# Designing a minibinder for an archaeal HxlR-type protein

The target is an HTH hxlR-type domain-containing protein from unclassified Euryarchaeota: MKAEFVELIGKQHTLRVLFTLRVTGPQRFGELQKALGMNPAQLDRALKWLQERVYILAKTMPKRGHSVVVTYELGRRGAAFLDAFDSFVQGADKRRDVLGERPVQELVTLAA

The starting design is an 82-residue minibinder: MDKEELLQALVETIVNHEFEDEEDLEMYLMAYLAAGIFIGKLDPREAFRDLMENEEAKRKLEENSPDAEEIAEEIVEELERQ

Predicted starting complex, target first:
């Protein structure tokens, strides 16, 4: 039971990436790495998983000279995914509030 | 909310959702299962079993995809994968 929560947050970090991009807007790899505290291999796997499902988009923008900038941004599918996720959590919060239980939204905030 | 109540919420959410197509079904089912796991109340394998045993939920998913059970199984495997 408690292992499932940790696995979603701790293993693939895909939810953390999605939430971060929704809050920050487009980000470079290094900016995401710093914000999330992930090593490069962890972040690369998470980004590939999300790109394969079109939850995020990788955009390239040429800079003058030979370098390019790659940014990652939340895709329409990723936004819809997070909206559905939040809607379920908010529904649970309304029921927990009626029962006098601690809001689930506080747990989401702590995980971010 | 205990595990039984959370599972019932999952069933009600699925039954009342207006899915547009199979891709839409896959995305929303994954999102709802992930949310249930995130708040620490659902085991994905138990949730899948209970969802497929609920005739109303099963019918809803199957009317939106003839492969709904296979799609749900793949989602559970992804959510369990390390």
């Amino acid at each position: 039971m408690k292992a499932e929560f940790v696995e979603l947050i701790g293993k693939q970090h895909t939810l953390r990436v999605l939430f971060t991009l929704r809050v920050t807007g487009p980000q470079r790899f290094g900016e995401l790495q710093k914000a999330l505290g992930m090593n490069p291999a962890q972040l690369d796997r998470a980004l590939k998983w999300l790109q394969e499902r079109v939850y995020i988009l990788a955009k390239t923008m040429p800079k003058r000279g030979h370098s390019v900038v790659v940014t990652y941004e939340l895709g329409r599918r990723g936004a819809a995914f997070l909206d559905a996720f939040d809607s379920f959590v908010q529904g649970a919060d309304k029921r927990r509030d009626v029962l006098g239980e601690r809001p689930v939204q506080e747990l989401v905030t702590l995980a971010a | 909310m205990d595990k039984e109540e959370l599972l019932q919420a999952l069933v009600e959410t699925i039954v009342n959702h207006e899915f547009e197509d199979e891709e839409d079904l896959e995305m929303y089912l994954m999102a709802y299962l992930a949310a249930g796991i995130f708040i620490g109340k659902l085991d994905p394998r138990e949730a899948f079993r209970d969802l497929m045993e609920n005739e109303e939920a099963k019918r809803k998913l199957e009317e939106n995809s003839p492969d709904a059970e296979e799609i749900a199984e793949e989602i559970v495997e992804e959510l369990e994968r390390q």

The site is mostly helical and hydrophobic, with target F81, F85 and F88 lying between R77 and R95. Binder helix 2 runs along this stretch, while helix 1 covers target F88. Each variant is built on the baseline, the best design so far, and compared with it. All structures and outcomes here are predictions, with no binding measurements behind them.

## 1. M30→S, I37→Y, L79→R

Predicted affinity rises with M30→S, I37→Y and L79→R, and this variant becomes the baseline. On binder helix 2, S30 keeps the contact with target F81, while position 37 moves from target L8 to K11. Binder R79 has no steady partner. The contacts do not reveal which mutation helps.

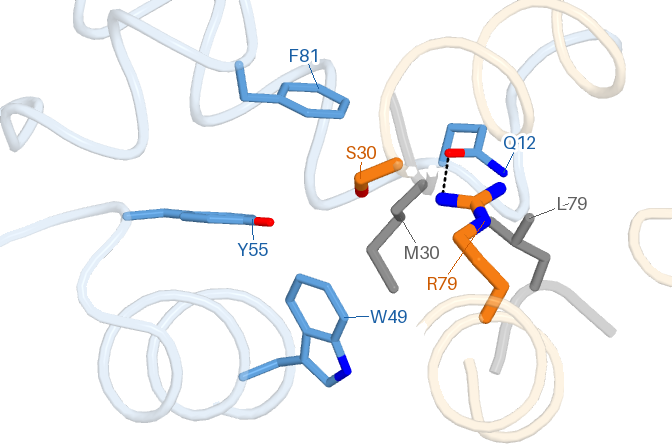
M30→S and L79→R with target Q12, W49, Y55 and F81, old side chains in gray, new in orange and target residues in blue. Only one of the repeated predictions is pictured each time, with dashes for its possible hydrogen bonds; only those that persist from model to model count as bonds in the text.

## 2. I14→V, D67→E

The variant with I14→V and D67→E ranks lower. Valine is a carbon shorter than isoleucine and no longer reaches target F88 from helix 1, a plausible cause. Neither acid at binder loop position 67 makes a steady contact.

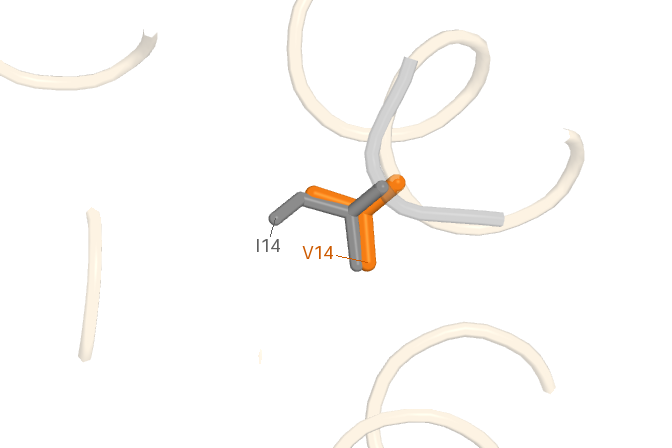
I14→V, with the old binder laid onto the new pose and no target residue near enough to draw.

## 3. Y32→M, E74→A

Y32→M with E74→A is computed to be strongly unfavorable. The variant cannot be placed reliably, so its contacts are unknown. In the baseline, binder Y32 rests against target F88 and binder E74 has no steady partner, making the lost aromatic pairing the likelier cause.

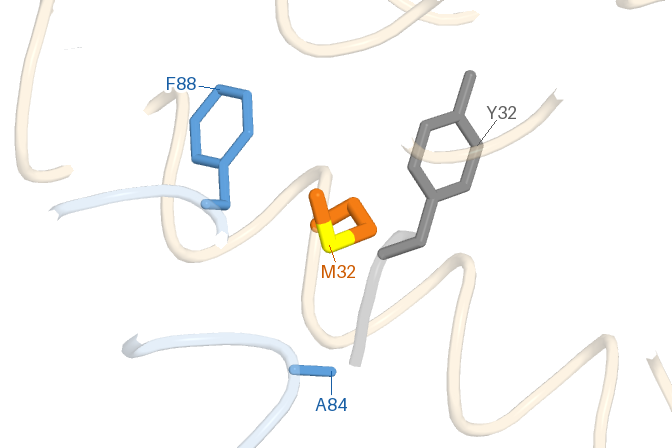
Y32→M with target A84 and F88.

## 4. A9→Y, A34→L

Together, A9→Y and A34→L are predicted to boost binding, and both are kept. Binder A9 only grazes target G91, A92 and R95, whereas tyrosine lies across all three and F88. The small glycine and alanine probably leave room for a ring. On helix 2, leucine adds target L15 to alanine's contacts with F81 and F85.

The pose also shifts, letting binder E22 and E26 hydrogen-bond to the target's N-terminal backbone. Either mutation, or both, could supply the gain.

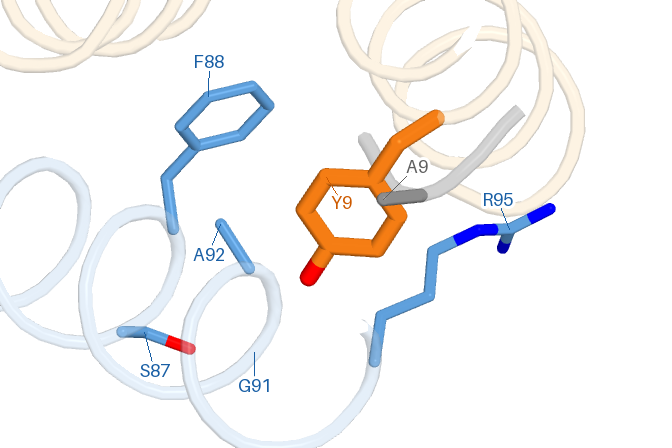
A9→Y with target F88, G91, A92 and R95.

## 5. Y9→A, Y37→L

Predicted affinity falls sharply with Y9→A and Y37→L. Alanine retains only target F88, and leucine loses the contact that binder Y37 now makes with target I9. The pose shifts and hydrogen bonds to the target's N-terminus disappear, so the cost may be spread widely.

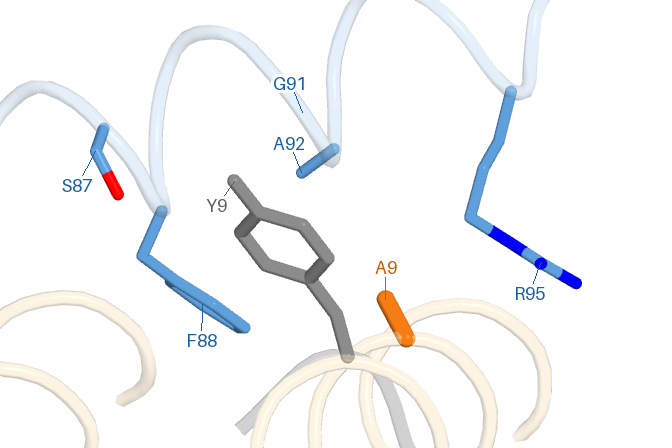
Y9→A with target F88, G91, A92 and R95.

## 6. T13→V, E22→W

T13→V and E22→W are predicted to diminish binding. Valine, similar in shape to threonine, still touches target F88. Tryptophan gives up glutamate's hydrogen bond to the backbone of target M1, and binder E26 loses its bonds to target K2 and A3. This looser hold on the N-terminus may explain the drop.

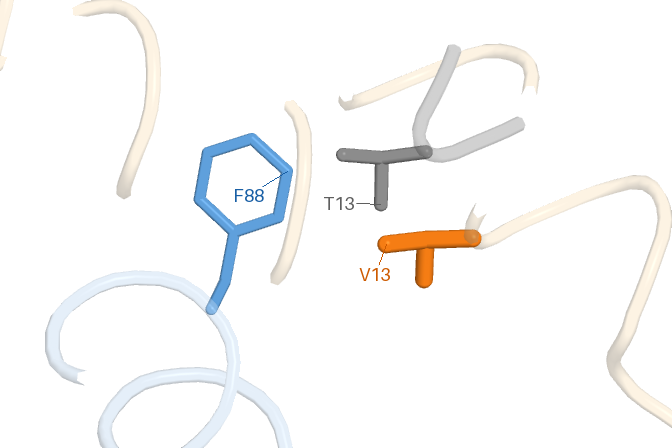
T13→V with target F88.

## 7. Y9→A, S30→M, L42→I, D67→E

Combining Y9→A, S30→M, L42→I and D67→E gives a variant that ranks lower. Methionine spreads across target F5, L8, W49, Y55 and F81, but lacks the hydroxyl that bonds serine to the F5 backbone. Binder A9 holds only target F88, binder E67 loses aspartate's bond to target M1, and loop position 42 stays off the interface. The added packing apparently cannot offset the losses.

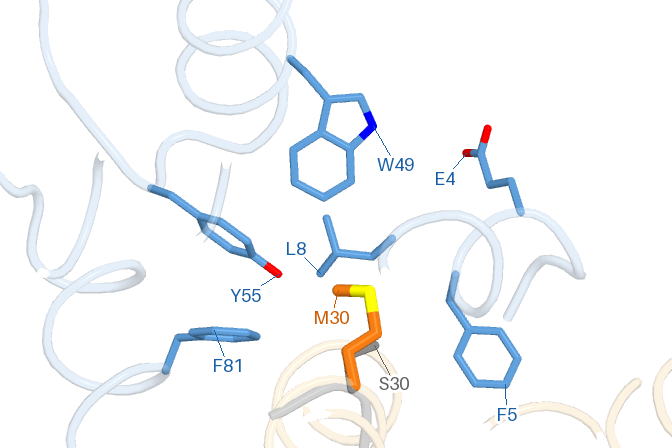
S30→M with target F5, L8, W49, Y55 and F81.

## 8. E12→Y, E26→D, A31→R, L33→M

With E12→Y, E26→D, A31→R and L33→M, predicted affinity falls steeply. No dependable pose emerges, leaving only the old contacts as clues. Binder A31 sits among target F81, A84 and F85, probably a poor place for a long, charged arginine. The other mutations remove a salt bridge to target R95, shorten the acid that bonds to the target's N-terminal backbone, and replace a leucine touching target F5.

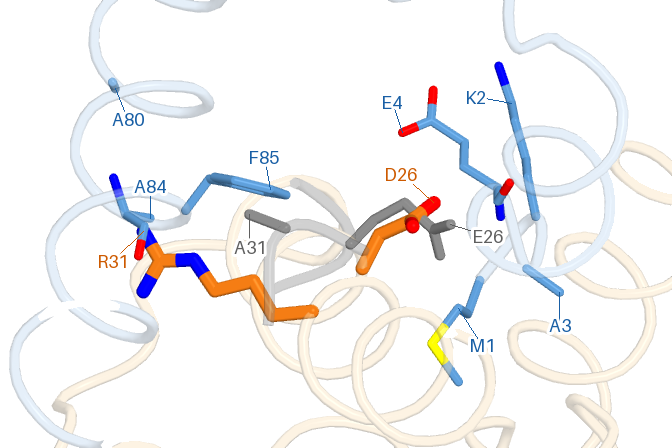
E26→D and A31→R, laid onto the earlier pose, with target M1 to E4, A80, A84 and F85.

## 9. M1→D, L29→F, A31→V, D67→M

The variant carrying M1→D, L29→F, A31→V and D67→M ranks far lower. In a shifted pose, binder position 1 leaves target A92 and R95, position 29 leaves target F5, and position 67 loses its hydrogen bond to target M1. Valine keeps alanine's neighbors, though its branched side chain may push helix 2 out of place.

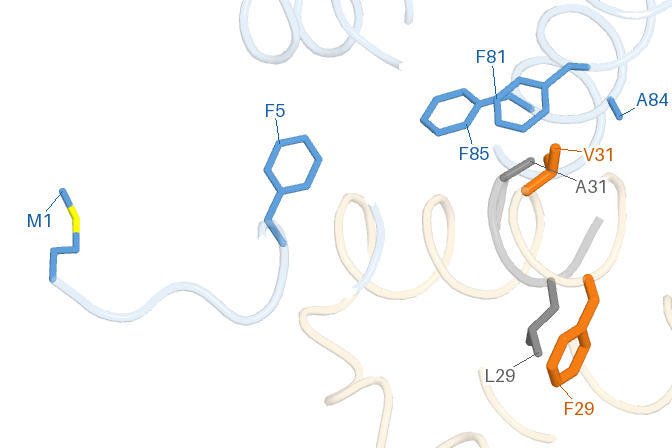
A31→V and L29→F with target M1, F5, F81, A84 and F85.

## 10. L6→F, D67→E, R79→L

L6→F, D67→E and R79→L are computed to be unfavorable as a set. The helix 1 phenylalanine reaches target A92 as well as F88, and the helix 5 leucine finds target F5. However, binder positions 22 and 67 lose their hydrogen bonds to target M1. With new bonds forming elsewhere, the contacts give no clear explanation.

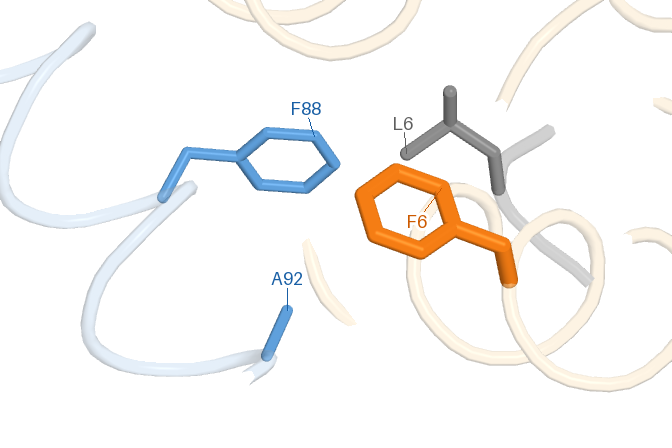
L6→F with target F88 and A92.

## 11. S30→A, F48→K

S30→A and F48→K are predicted to diminish binding greatly. Alanine touches target I9 but cannot make serine's hydrogen bond to target F5. On helix 3, a ring lying against target M1 and F5 gives way to a lysine with no steady partner. The pose shifts and binder Y9 leaves target F88 and A92, suggesting that the disruption travels beyond the mutated sites.

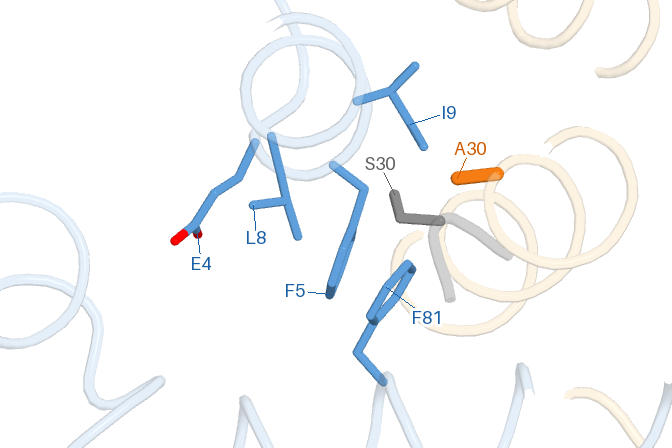
S30→A with target F5, L8, I9 and F81.

## 12. Y28→V, I39→M, R79→L

Predicted affinity is essentially unchanged by Y28→V, I39→M and R79→L, so the baseline stays. Valine loses tyrosine's contact with target A84, methionine adds target A92 to F88 and V89, and leucine picks up target I9. Gains and losses may cancel in the shifted pose.

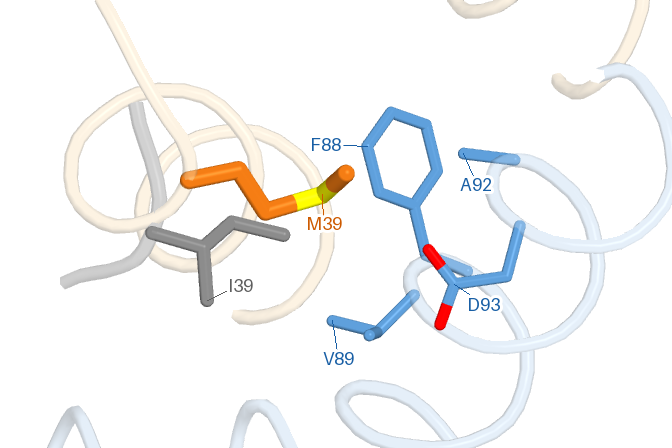
I39→M with target F88, V89, A92 and D93.

## 13. Y9→A, Y37→I, F48→K

With Y9→A, Y37→I and F48→K, the design ranks much lower. Alanine merely brushes target F88, isoleucine misses target I9, and lysine lets go of target M1 and F5. Removing three aromatic rings probably strips away too much packing surface, and the pose moves.

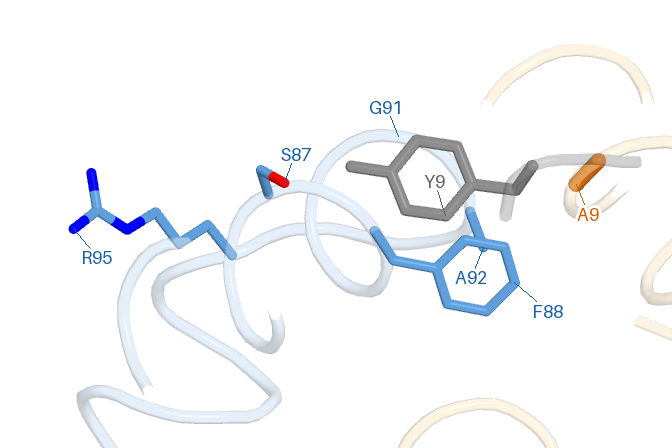
Y9→A with target S87, F88, G91, A92 and R95.

## 14. M1→F, L10→W, E22→H, E23→K

M1→F, L10→W, E22→H and E23→K together are computed to be highly unfavorable. Phenylalanine keeps target A92 and trades R95 for R96, while tryptophan stays on target F88. Histidine loses the hydrogen bond to target M1, and lysine brings a positive charge near target R77. Repulsion may contribute, although that contact is marginal before and after.

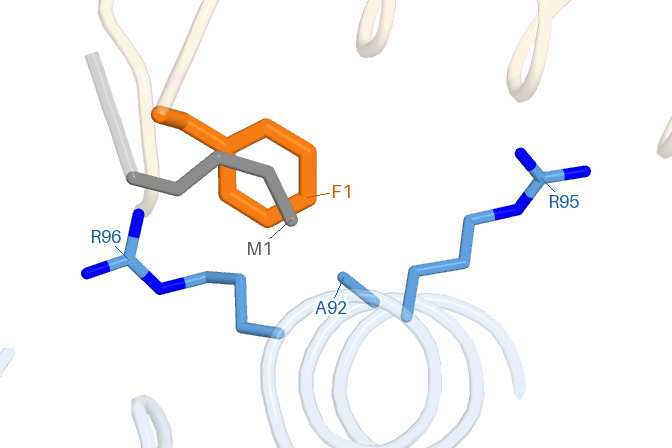
M1→F with target A92, R95 and R96.

## 15. I71→Y, E74→A, E78→V, R79→L

Predicted affinity rises with I71→Y, E74→A, E78→V and R79→L, and all four helix 5 mutations join the baseline. Where isoleucine only skims target M1 and A3, tyrosine rests on both and hydrogen-bonds to the K2 backbone. Binder V78 and L79 meet target I9 in place of unengaged charged residues, while binder A74 just grazes target V6.

Helix 5 seems to offer a better nonpolar match for the target's first helix, though no mutation is isolated. As the pose shifts, binder E26 gives up its backbone bond to target K2 and gains one to F5.

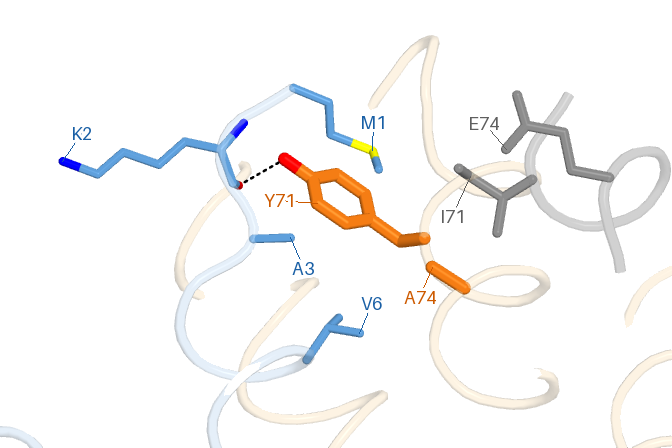
I71→Y and E74→A with target M1, K2, A3 and V6, the old binder laid onto the new pose.

## 16. M1→E, S30→Y, I75→V

M1→E, S30→Y and I75→V are predicted to diminish binding severely. Glutamate loses methionine's contacts with target A92 and R96, and the shorter valine no longer reaches target V6 and I9. Tyrosine keeps target F5 but swaps I9 for F81, and its bulk may contribute to the shift in pose.

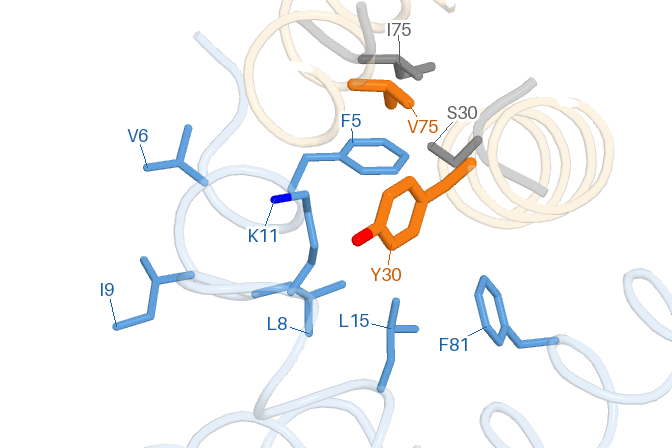
S30→Y and I75→V with target F5, V6, I9 and F81.

## 17. D2→N, Y9→M

The variant with D2→N and Y9→M ranks about level and is not carried forward. Methionine covers target F88, G91, A92 and R95 just as tyrosine does, suggesting that reach matters more here than aromaticity. Binder loop position 2 loses only a glancing contact with target R96.

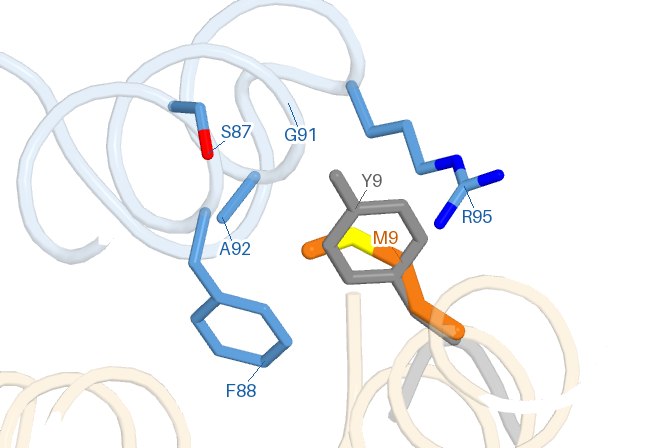
Y9→M with target F88, G91, A92 and R95.

## 18. Y9→A, S30→A, Y71→I

Predicted affinity falls with Y9→A, S30→A and Y71→I. Binder A9 scarcely reaches target F88, and binder I71 keeps target M1 but loses A3 and the K2 hydrogen bond. Binder A30 preserves serine's contacts with target F5 and I9, so the missing tyrosines are the likelier cause.

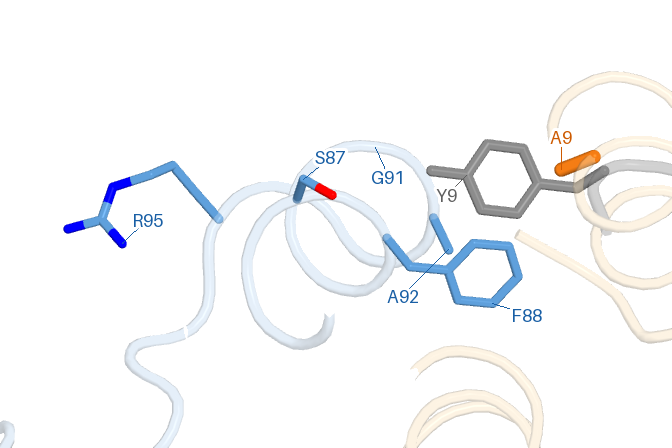
Y9→A beside target F88, G91, A92 and R95.

## The best design and its lessons

Variant 15, which also carries the mutations of variants 1 and 4, ranks far higher than the start and has a confidently predicted interface: MDKEELLQYLVETIVNHEFEDEEDLEMYLSAYLLAGYFIGKLDPREAFRDLMENEEAKRKLEENSPDAEEYAEAIVEVLERQ

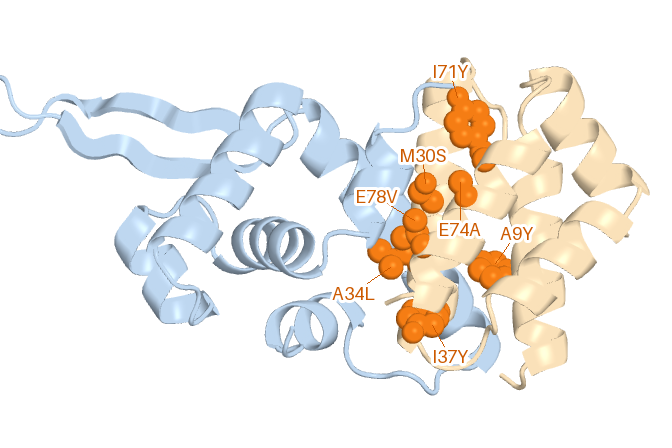
The final complex, with the target pale blue, the binder pale orange and side chains that differ from the start as orange spheres.

The predictions favor a hydrophobic core over target F81, F85 and F88, supplied by binder L6 and L10 on helix 1 and M27, A31, Y32, L34 and A35 on helix 2. At binder position 9 they favor a large side chain, tyrosine or methionine, spanning target G91 and A92. A second patch sets binder Y71 against the target's N-terminus and aliphatic I75, V78 and L79 against target I9. Glutamates line the rim: binder E12 and E23 pair with target R95 and R77, and binder E26 bonds to the backbone of target E4 to V6.

Because mutations come in groups, rules for single positions remain inferences. The predictions favor keeping binder positions 30 and 31 small and position 32 aromatic. They disfavor variants with alanine at 9 or a charge at 1, 31 or 48, and many that loosen the hold on the target's N-terminal backbone.